# Editing a nanobody against a DUF3368 protein

A phenylalanine on a helix marks this site, beside a short strand and a charged loop. The target is a DUF3368 domain-containing protein from Thermoanaerobacteraceae, possibly just one domain of it.

Target sequence: MRKVVANSTPLIILSNINKIKILEQLYGTIYVPFGVFEEVNFAGDFKNYDFIKIVNIKNKEAKQFFPVSLHKGEIEVMILAKEINADLCIIDDYLARKHAKNLGLTVTGTLGVLIKSTENCTMKS

Starting nanobody: QVQLQESGGGLVQAGGSLRLSCAASGHTGIFLTMGWFRQAPGKEREFVGAITFIGRYTSYADSVKDRFTISRDNAKNTVYLEMNNLKPEDTAVYYCAASDIQTPKLGSLGLYDYWGQGTQVTVSS

Folding the sequences together gives this model.
């Protein structure tokens, strides 16, 4: 089973267009660091989705090795991704995506998720 | 070295009330989920109820719904179980449990990594 970590922006966008369930269909469980929720205060939107797990990062000292230009939620996404050996990170911000790739993490954005879902919808039986 | 310490157990007559507390120490942050399980002699440990940090969402086992109330004090990293209209079948050792994970389904034993030693609750008829 794939381990996928998501930032707040992809979750908000997919929720607003009523396509959040695509994440379950494509990836199964979605891991979200607690720092992402602190920034956006959307706790109520996610409590109805069994496939979303909100997680405290364990290695909080690792934050000090990240550039100050990154938001704390994005830093926690990358830390959590390393902690759980994530197969994919869903991040939209350009600088955050660039930094995640430099860490050896595999990255996609909200558009990448939507494109992947249409490829699955066009699969022949 | 996280430790959970239950208190408030004891002997109470049927129809009575009891309030359990569980204080956490050794954790450098806030548990995302705290809850209660119980185990009667010769039975498996069963879910009683839990409360989340984000949104303060609560979930209860059907057998205790409307009689038990869970609350938490985040400043003290403490969870409470208020038990009303107690019945002899509520007799058990009550265990405090905590997790660094929040999911919508709170009743799974595997969600909880930290456990207290338990406090005895005995309800006489």
């Amino acid at each position: 089973m794939r381990k996928v970590v998501a930032n707040s922006t992809p979750l908000i966008i997919l929720s607003n267009i009523n396509k959040i369930k695509i994440l379950e269909q494509l990836y199964g469980t979605i891991y979200v660091p607690f720092g992402v929720f602190e920034e956006v205060n959307f706790a109520g939107d996610f409590k109805n989705y069994d496939f979303i797990k909100i997680v405290n990062i364990k290695n909080k000292e690792a934050k000090q090795f990240f550039p100050v230009s990154l938001h704390k939620g994005e830093i926690e996404v990358m830390i959590l991704a390393k902690e759980i050996n994530a197969d994919l990170c869903i991040i939209d911000d350009y600088l955050a995506r660039k930094h995640a790739k430099n860490l050896g993490l595999t990255v996609t954005g909200t558009l990448g998720v939507l494109i992947k879902s249409t490829e699955n919808c066009t699969m022949k039986s | 070295q996280v430790q959970l310490q239950e208190s408030g157990g004891g002997l109470v007559q049927a129809g009575g009330s009891l309030r359990l507390s569980c204080a956490a120490s050794g954790h450098t942050g806030i548990f995302l989920t705290m809850g209660w399980f119980r185990q009667a002699p010769g039975k498996e440990r069963e879910f009683v109820g839990a409360i989340t940090f984000i949104g303060r969402y609560t979930s209860y086992a059907d057998s205790v719904k409307d009689r038990f109330t869970i609350s938490r004090d985040n400043a003290k990293n403490t969870v409470y179980l208020e038990m009303n209209n107690l019945k002899p079948e509520d007799t058990a050792v009550y265990y405090c449990a905590a997790s660094d994970i929040q999911t919508p389904k709170l009743g799974s034993l595997g969600l909880y990594d930290y456990w207290g030693q338990g406090t005895q609750v005995t309800v006489s008829s």

Every structure and binding outcome here comes from computer models, with nothing measured. Numbering is sequential along each chain, without an antibody scheme. Each mutant is compared with the baseline, the best design so far.

## L to T at position 32, I to S at position 54

The binder's L32, in CDR1, lies against target F34, I54, V55 and N56. Its own I54, in CDR2, meets target F34, F37 and I54. Is predicted binding tighter or looser with threonine and serine here?

Much looser, with no reliable pose. Both edits put small polar groups against a hydrophobic patch, so either could be responsible.

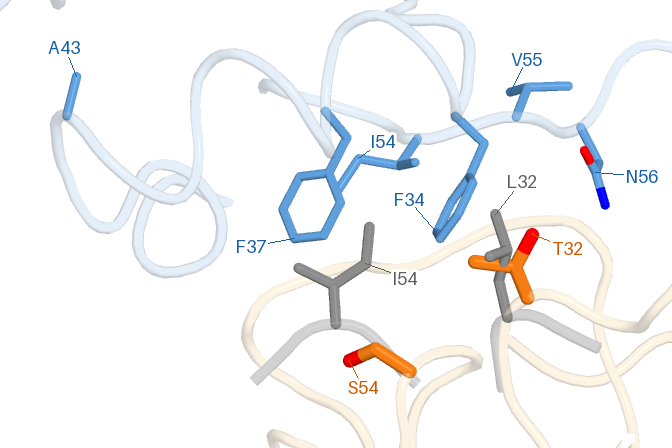
L32T and I54S near target F34, F37 and I54, with old side chains gray, new ones orange and target residues blue. In every panel, a dashed line is a polar contact in that particular model; the text follows the consensus of the predictions, so the two can differ.

## Q to I at position 102

In CDR3, Q102 forms a backbone-to-backbone hydrogen bond with target I54. Does isoleucine weaken predicted binding?

Yes, severely, and the model cannot place the binder with confidence. Isoleucine can make the same backbone bond, so that contact doesn't explain the loss.

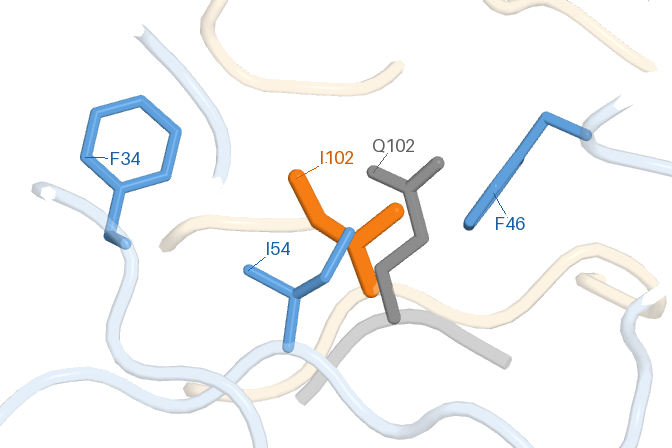
Q102I near target F34, F46 and I54.

## L to K at position 32, I to V at position 101

Lysine replaces L32 on the hydrophobic patch, and valine replaces CDR3's I101, which rests on target V55. Up, down or flat for predicted binding?

Far down, without a dependable pose. Burying a charge beside target F34 seems costlier than trimming isoleucine, but the edits are not tested apart.

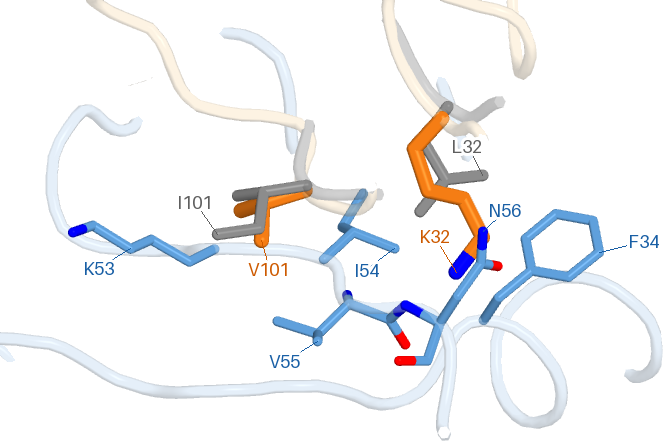
L32K and I101V laid onto the earlier pose, near target F34, V55 and N56.

## Y to R at position 57

CDR2's Y57 leans on target K47. How does arginine affect modelled recognition of the target?

Recognition looks essentially the same. R57 finds no lasting contact, which suggests that the tyrosine contributes little in this design. The baseline keeps Y57.

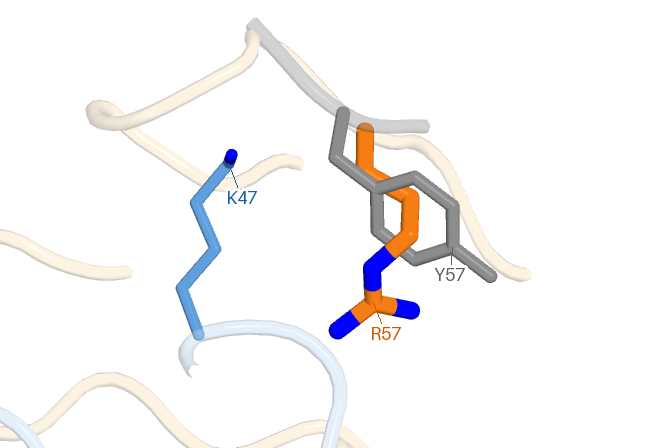
Y57R near target K47.

## K to T at position 105, L to R at position 109

In CDR3, K105 only grazes target D50, and L109 has no consistent contact. Do threonine and arginine make predicted binding tighter or looser?

Neither, really. Neither new residue holds on to the target, so both positions probably lie outside the working interface. The baseline stands.

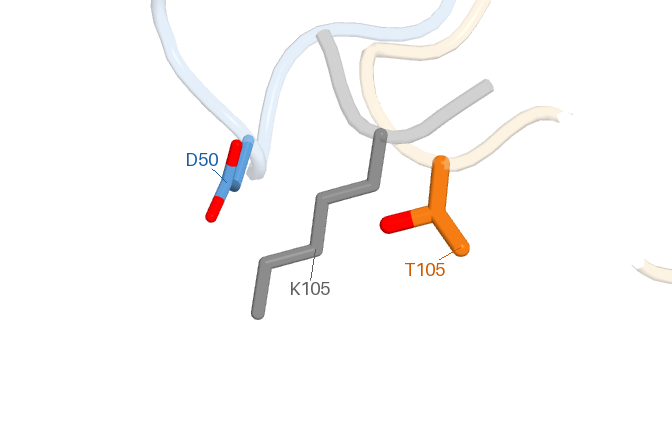
K105T near target D50.

## T to Q at position 103, K to T at position 105

CDR3's T103, which sits against target K53, becomes glutamine, while threonine again replaces K105 near target D50. Does this weaken predicted binding?

No, binding looks unaffected. Q103 keeps the packing and adds a hydrogen bond to K53, while T105 makes no stable contact. An exposed lysine already bonds well with water, which may cancel the benefit. Neither edit is kept.

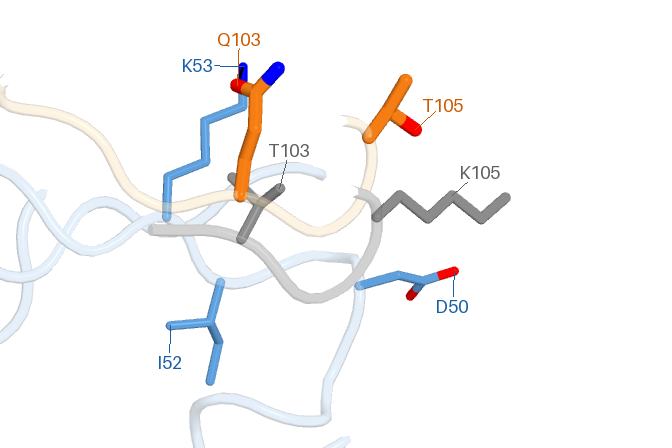
T103Q and K105T near target D50, I52 and K53.

## I to V at position 54, T to I at position 103

Valine shortens the binder's I54, on target F34, F37 and I54, and isoleucine replaces T103, on target K53. Does predicted binding go up, go down or stay flat?

Up, and both edits enter the baseline. Each new residue keeps its predecessor's partners. Isoleucine may cover the hydrocarbon stem of K53 better than threonine, though this mutant alone cannot divide the credit.

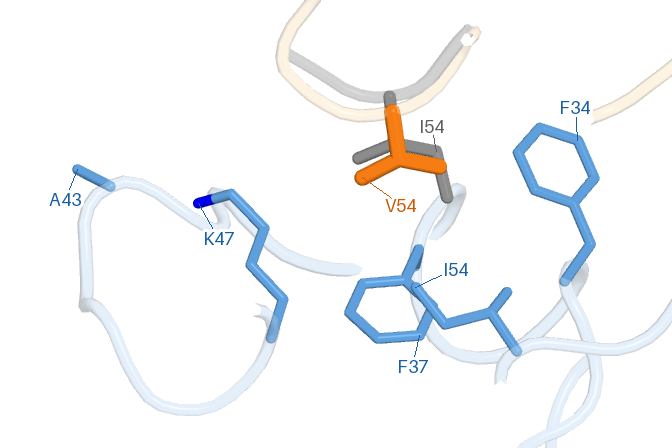
I54V near target F34, F37 and I54.

## L to F at position 32, I to L at position 103

Phenylalanine replaces L32 beside target F34, and leucine replaces I103 on target K53. What happens to modelled recognition?

It suffers badly, and no convincing pose emerges. Both edits stay hydrophobic, so shape is the likely problem. The ring may crowd the patch, or leucine may suit the backbone less well than isoleucine, which branches nearer to it.

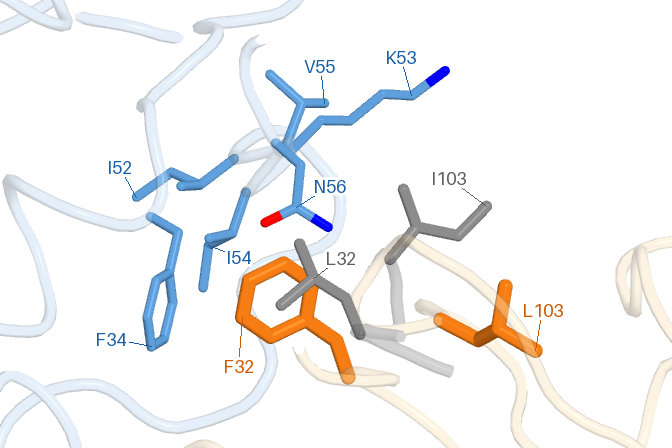
L32F and I103L near target F34, K53 and V55.

## I to P at position 30

CDR1's I30 hydrogen-bonds to target N56 through its backbone. Tighter or looser predicted binding with proline?

Tighter, so P30 joins the baseline. The backbone bond survives, the ring settles against target F34, and the binder's T28 now reaches target K60. Proline may also stiffen the loop in a shape that fits.

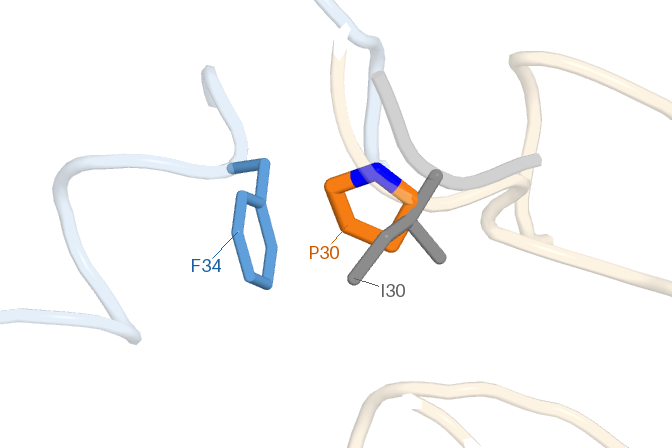
I30P near target F34.

## V to I at position 54

The binder's V54 now touches target F34, F37, F46 and I54. Does restoring isoleucine weaken predicted binding?

No, it looks about the same, and V54 stays. Isoleucine trades target F46 for K47, and the binder's T28 swaps its packing on target K60 for a backbone hydrogen bond. Either side chain apparently fits, hinting that the earlier paired gain owes more to I103.

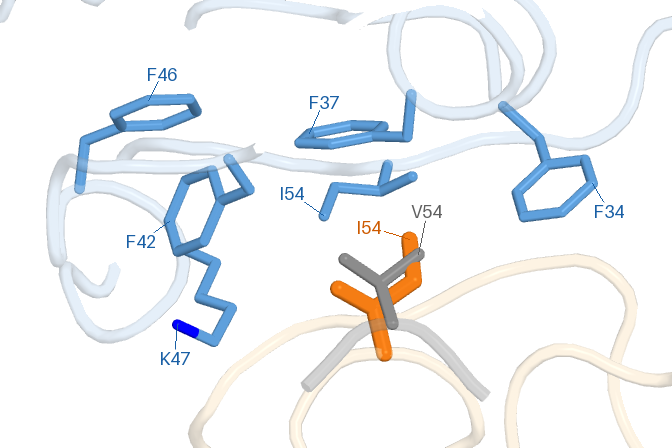
V54I near target F34, F37, F46, K47 and I54.

## D to A at position 100, I to E at position 101

CDR3's D100 packs against target N56 and hydrogen-bonds to it, both backbone to backbone and through a side chain. I101 now rests on target K53. With alanine and glutamate, is predicted binding up, down or flat?

Sharply down, with no trustworthy pose. Alanine has no side-chain group for hydrogen bonding, and glutamate, though opposite in charge to K53, gives up hydrophobic packing. Either loss could matter.

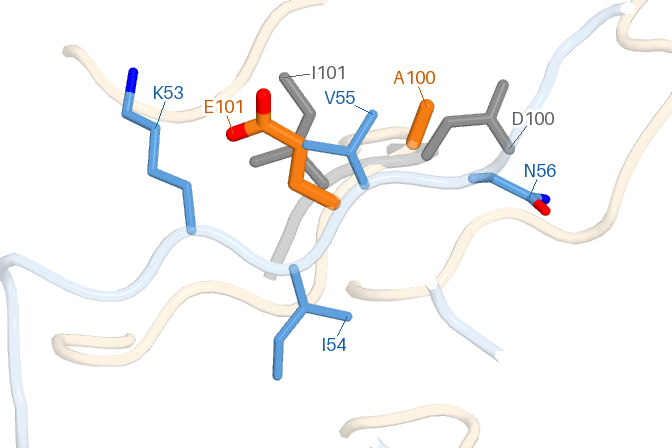
D100A and I101E near target K53, V55 and N56.

## F to A at position 53, P to S at position 104

The binder's F53, in CDR2, lies on target F34, and P104, in CDR3, on target D50. How do alanine and serine change modelled recognition?

It improves greatly, and both edits are carried forward. A53 hardly reaches F34, while S104 packs against target K47 and D50 and hydrogen-bonds to D50. The hydroxyl plausibly suits this charged surface, but removing the ring might also relieve crowding.

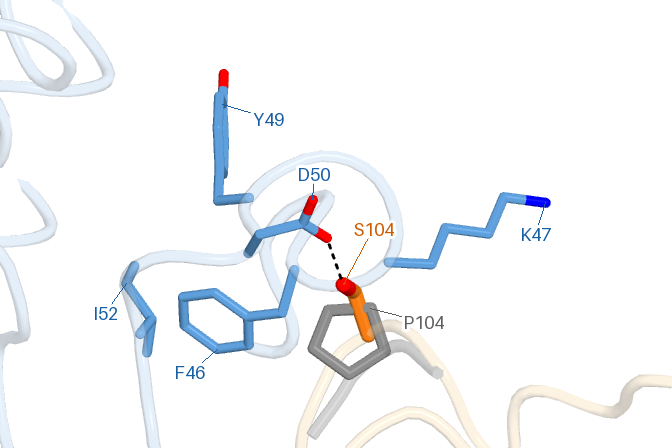
P104S near target K47, Y49 and D50.

## L to Y at position 32, D to R at position 100

Tyrosine replaces L32 on the patch around target F34, and arginine replaces D100 on target N56. Is binding expected to be tighter or looser?

Far looser, and the pose becomes uncertain. Both residues grow beside N56, and one reverses its charge, so crowding or disrupted hydrogen bonding could be the cause.

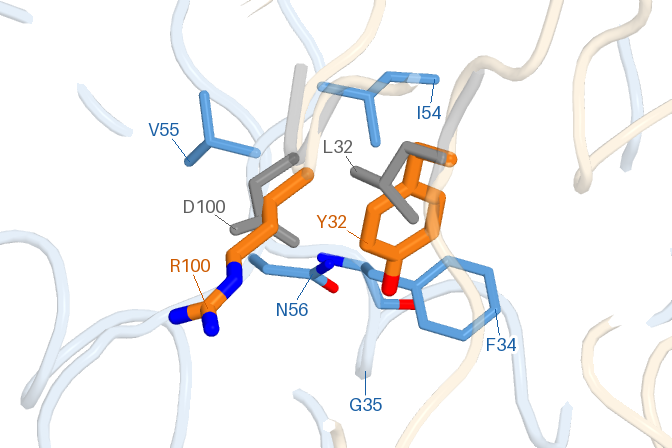
L32Y and D100R laid onto the earlier pose, near target F34 and N56.

## F to G at position 31, V to S at position 54

CDR1's F31 just brushes target N56, while V54 sits among target F34, F37, F46 and I54. Do glycine and serine weaken predicted binding?

Yes, greatly, leaving no reliable pose. Serine at 54 again accompanies a large loss, consistent with a need for hydrophobic contact, but glycine could also loosen CDR1.

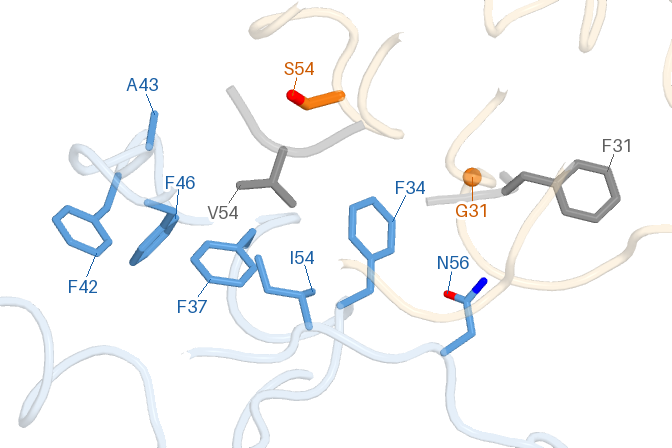
F31G and V54S laid onto the earlier pose, near target F34, F37, F46 and N56.

## L to G at position 32

Glycine removes the side chain that L32 lays against target F34, I54, V55 and N56. Up, down or flat for predicted binding?

Steeply down, with no settled pose. This edit stands alone, so the position itself matters. Leucine probably fills a space that glycine leaves empty and that the polar and aromatic replacements may fit poorly.

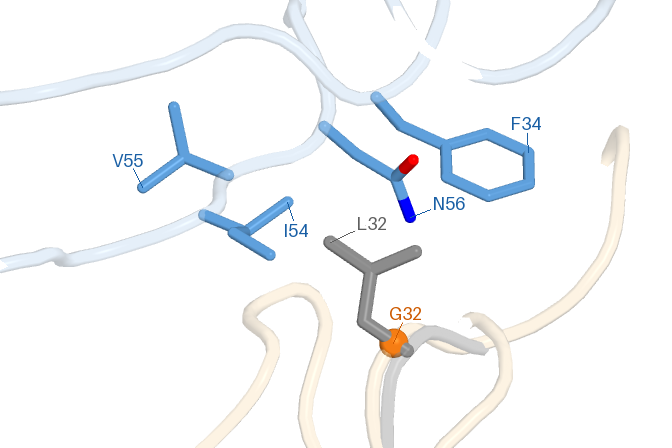
L32G laid onto the earlier pose, near target F34, I54, V55 and N56.

## S to V at position 104

S104 touches target K47 and hydrogen-bonds to target D50. What does valine do to modelled recognition?

Recognition suffers heavily, and the model finds no secure placement. Valine cannot replace the hydroxyl's bond. Yet proline lacks that group too and is tolerated in earlier baselines, so valine's branched shape may also interfere.

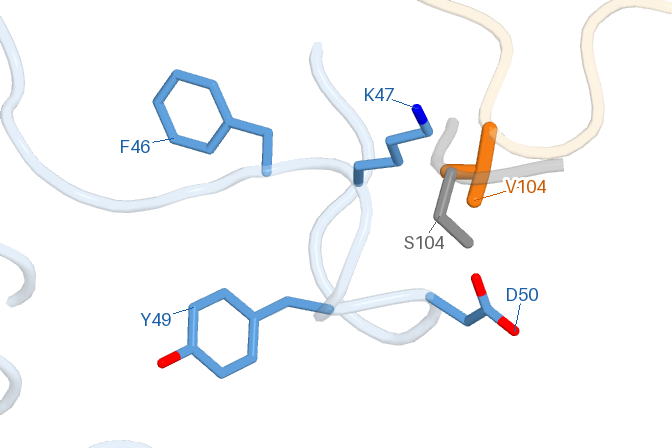
S104V near target K47, Y49 and D50.

## What this target wants

The best design carries P30, A53, V54, I103 and S104. It has a confidently modelled interface and is predicted to bind far better than the start.

Final nanobody: QVQLQESGGGLVQAGGSLRLSCAASGHTGPFLTMGWFRQAPGKEREFVGAITAVGRYTSYADSVKDRFTISRDNAKNTVYLEMNNLKPEDTAVYYCAASDIQISKLGSLGLYDYWGQGTQVTVSS

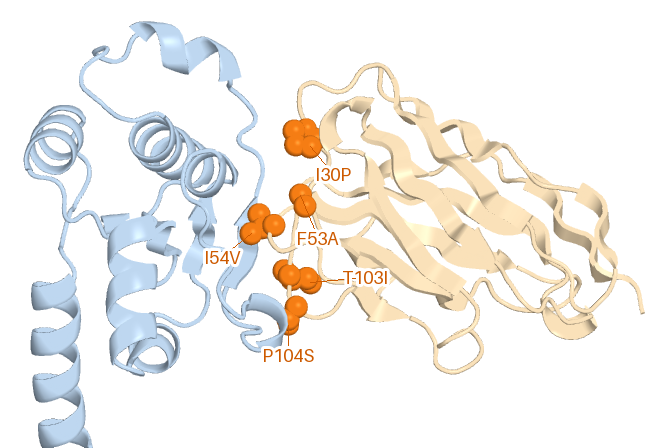
The whole final complex, with the target pale blue, the binder pale orange and side chains that differ from the start as orange spheres.

Around target F34, the predictions favor compact hydrophobic side chains on the binder: proline at 30, leucine at 32, and valine or isoleucine at 54. The large ring at 53 appears dispensable, at least alongside S104.

Along the target's strand, they favor keeping D100 and Q102, whose backbones pair with target N56 and I54, and isoleucines at 101 and 103 against target K53. At target D50, they favor a small hydrogen-bond donor, serine, at 104.

Binder positions 57, 105 and 109 look tolerant early on, although Y57 deserves caution: in the final model it hydrogen-bonds to the backbone of target G44 and F46.

The clearest edits to avoid are glycine at 32, isoleucine at 102 and valine at 104. On the weaker evidence of paired edits, the predictions also discourage polar, charged or aromatic residues at 32, serine at 54, and replacing D100.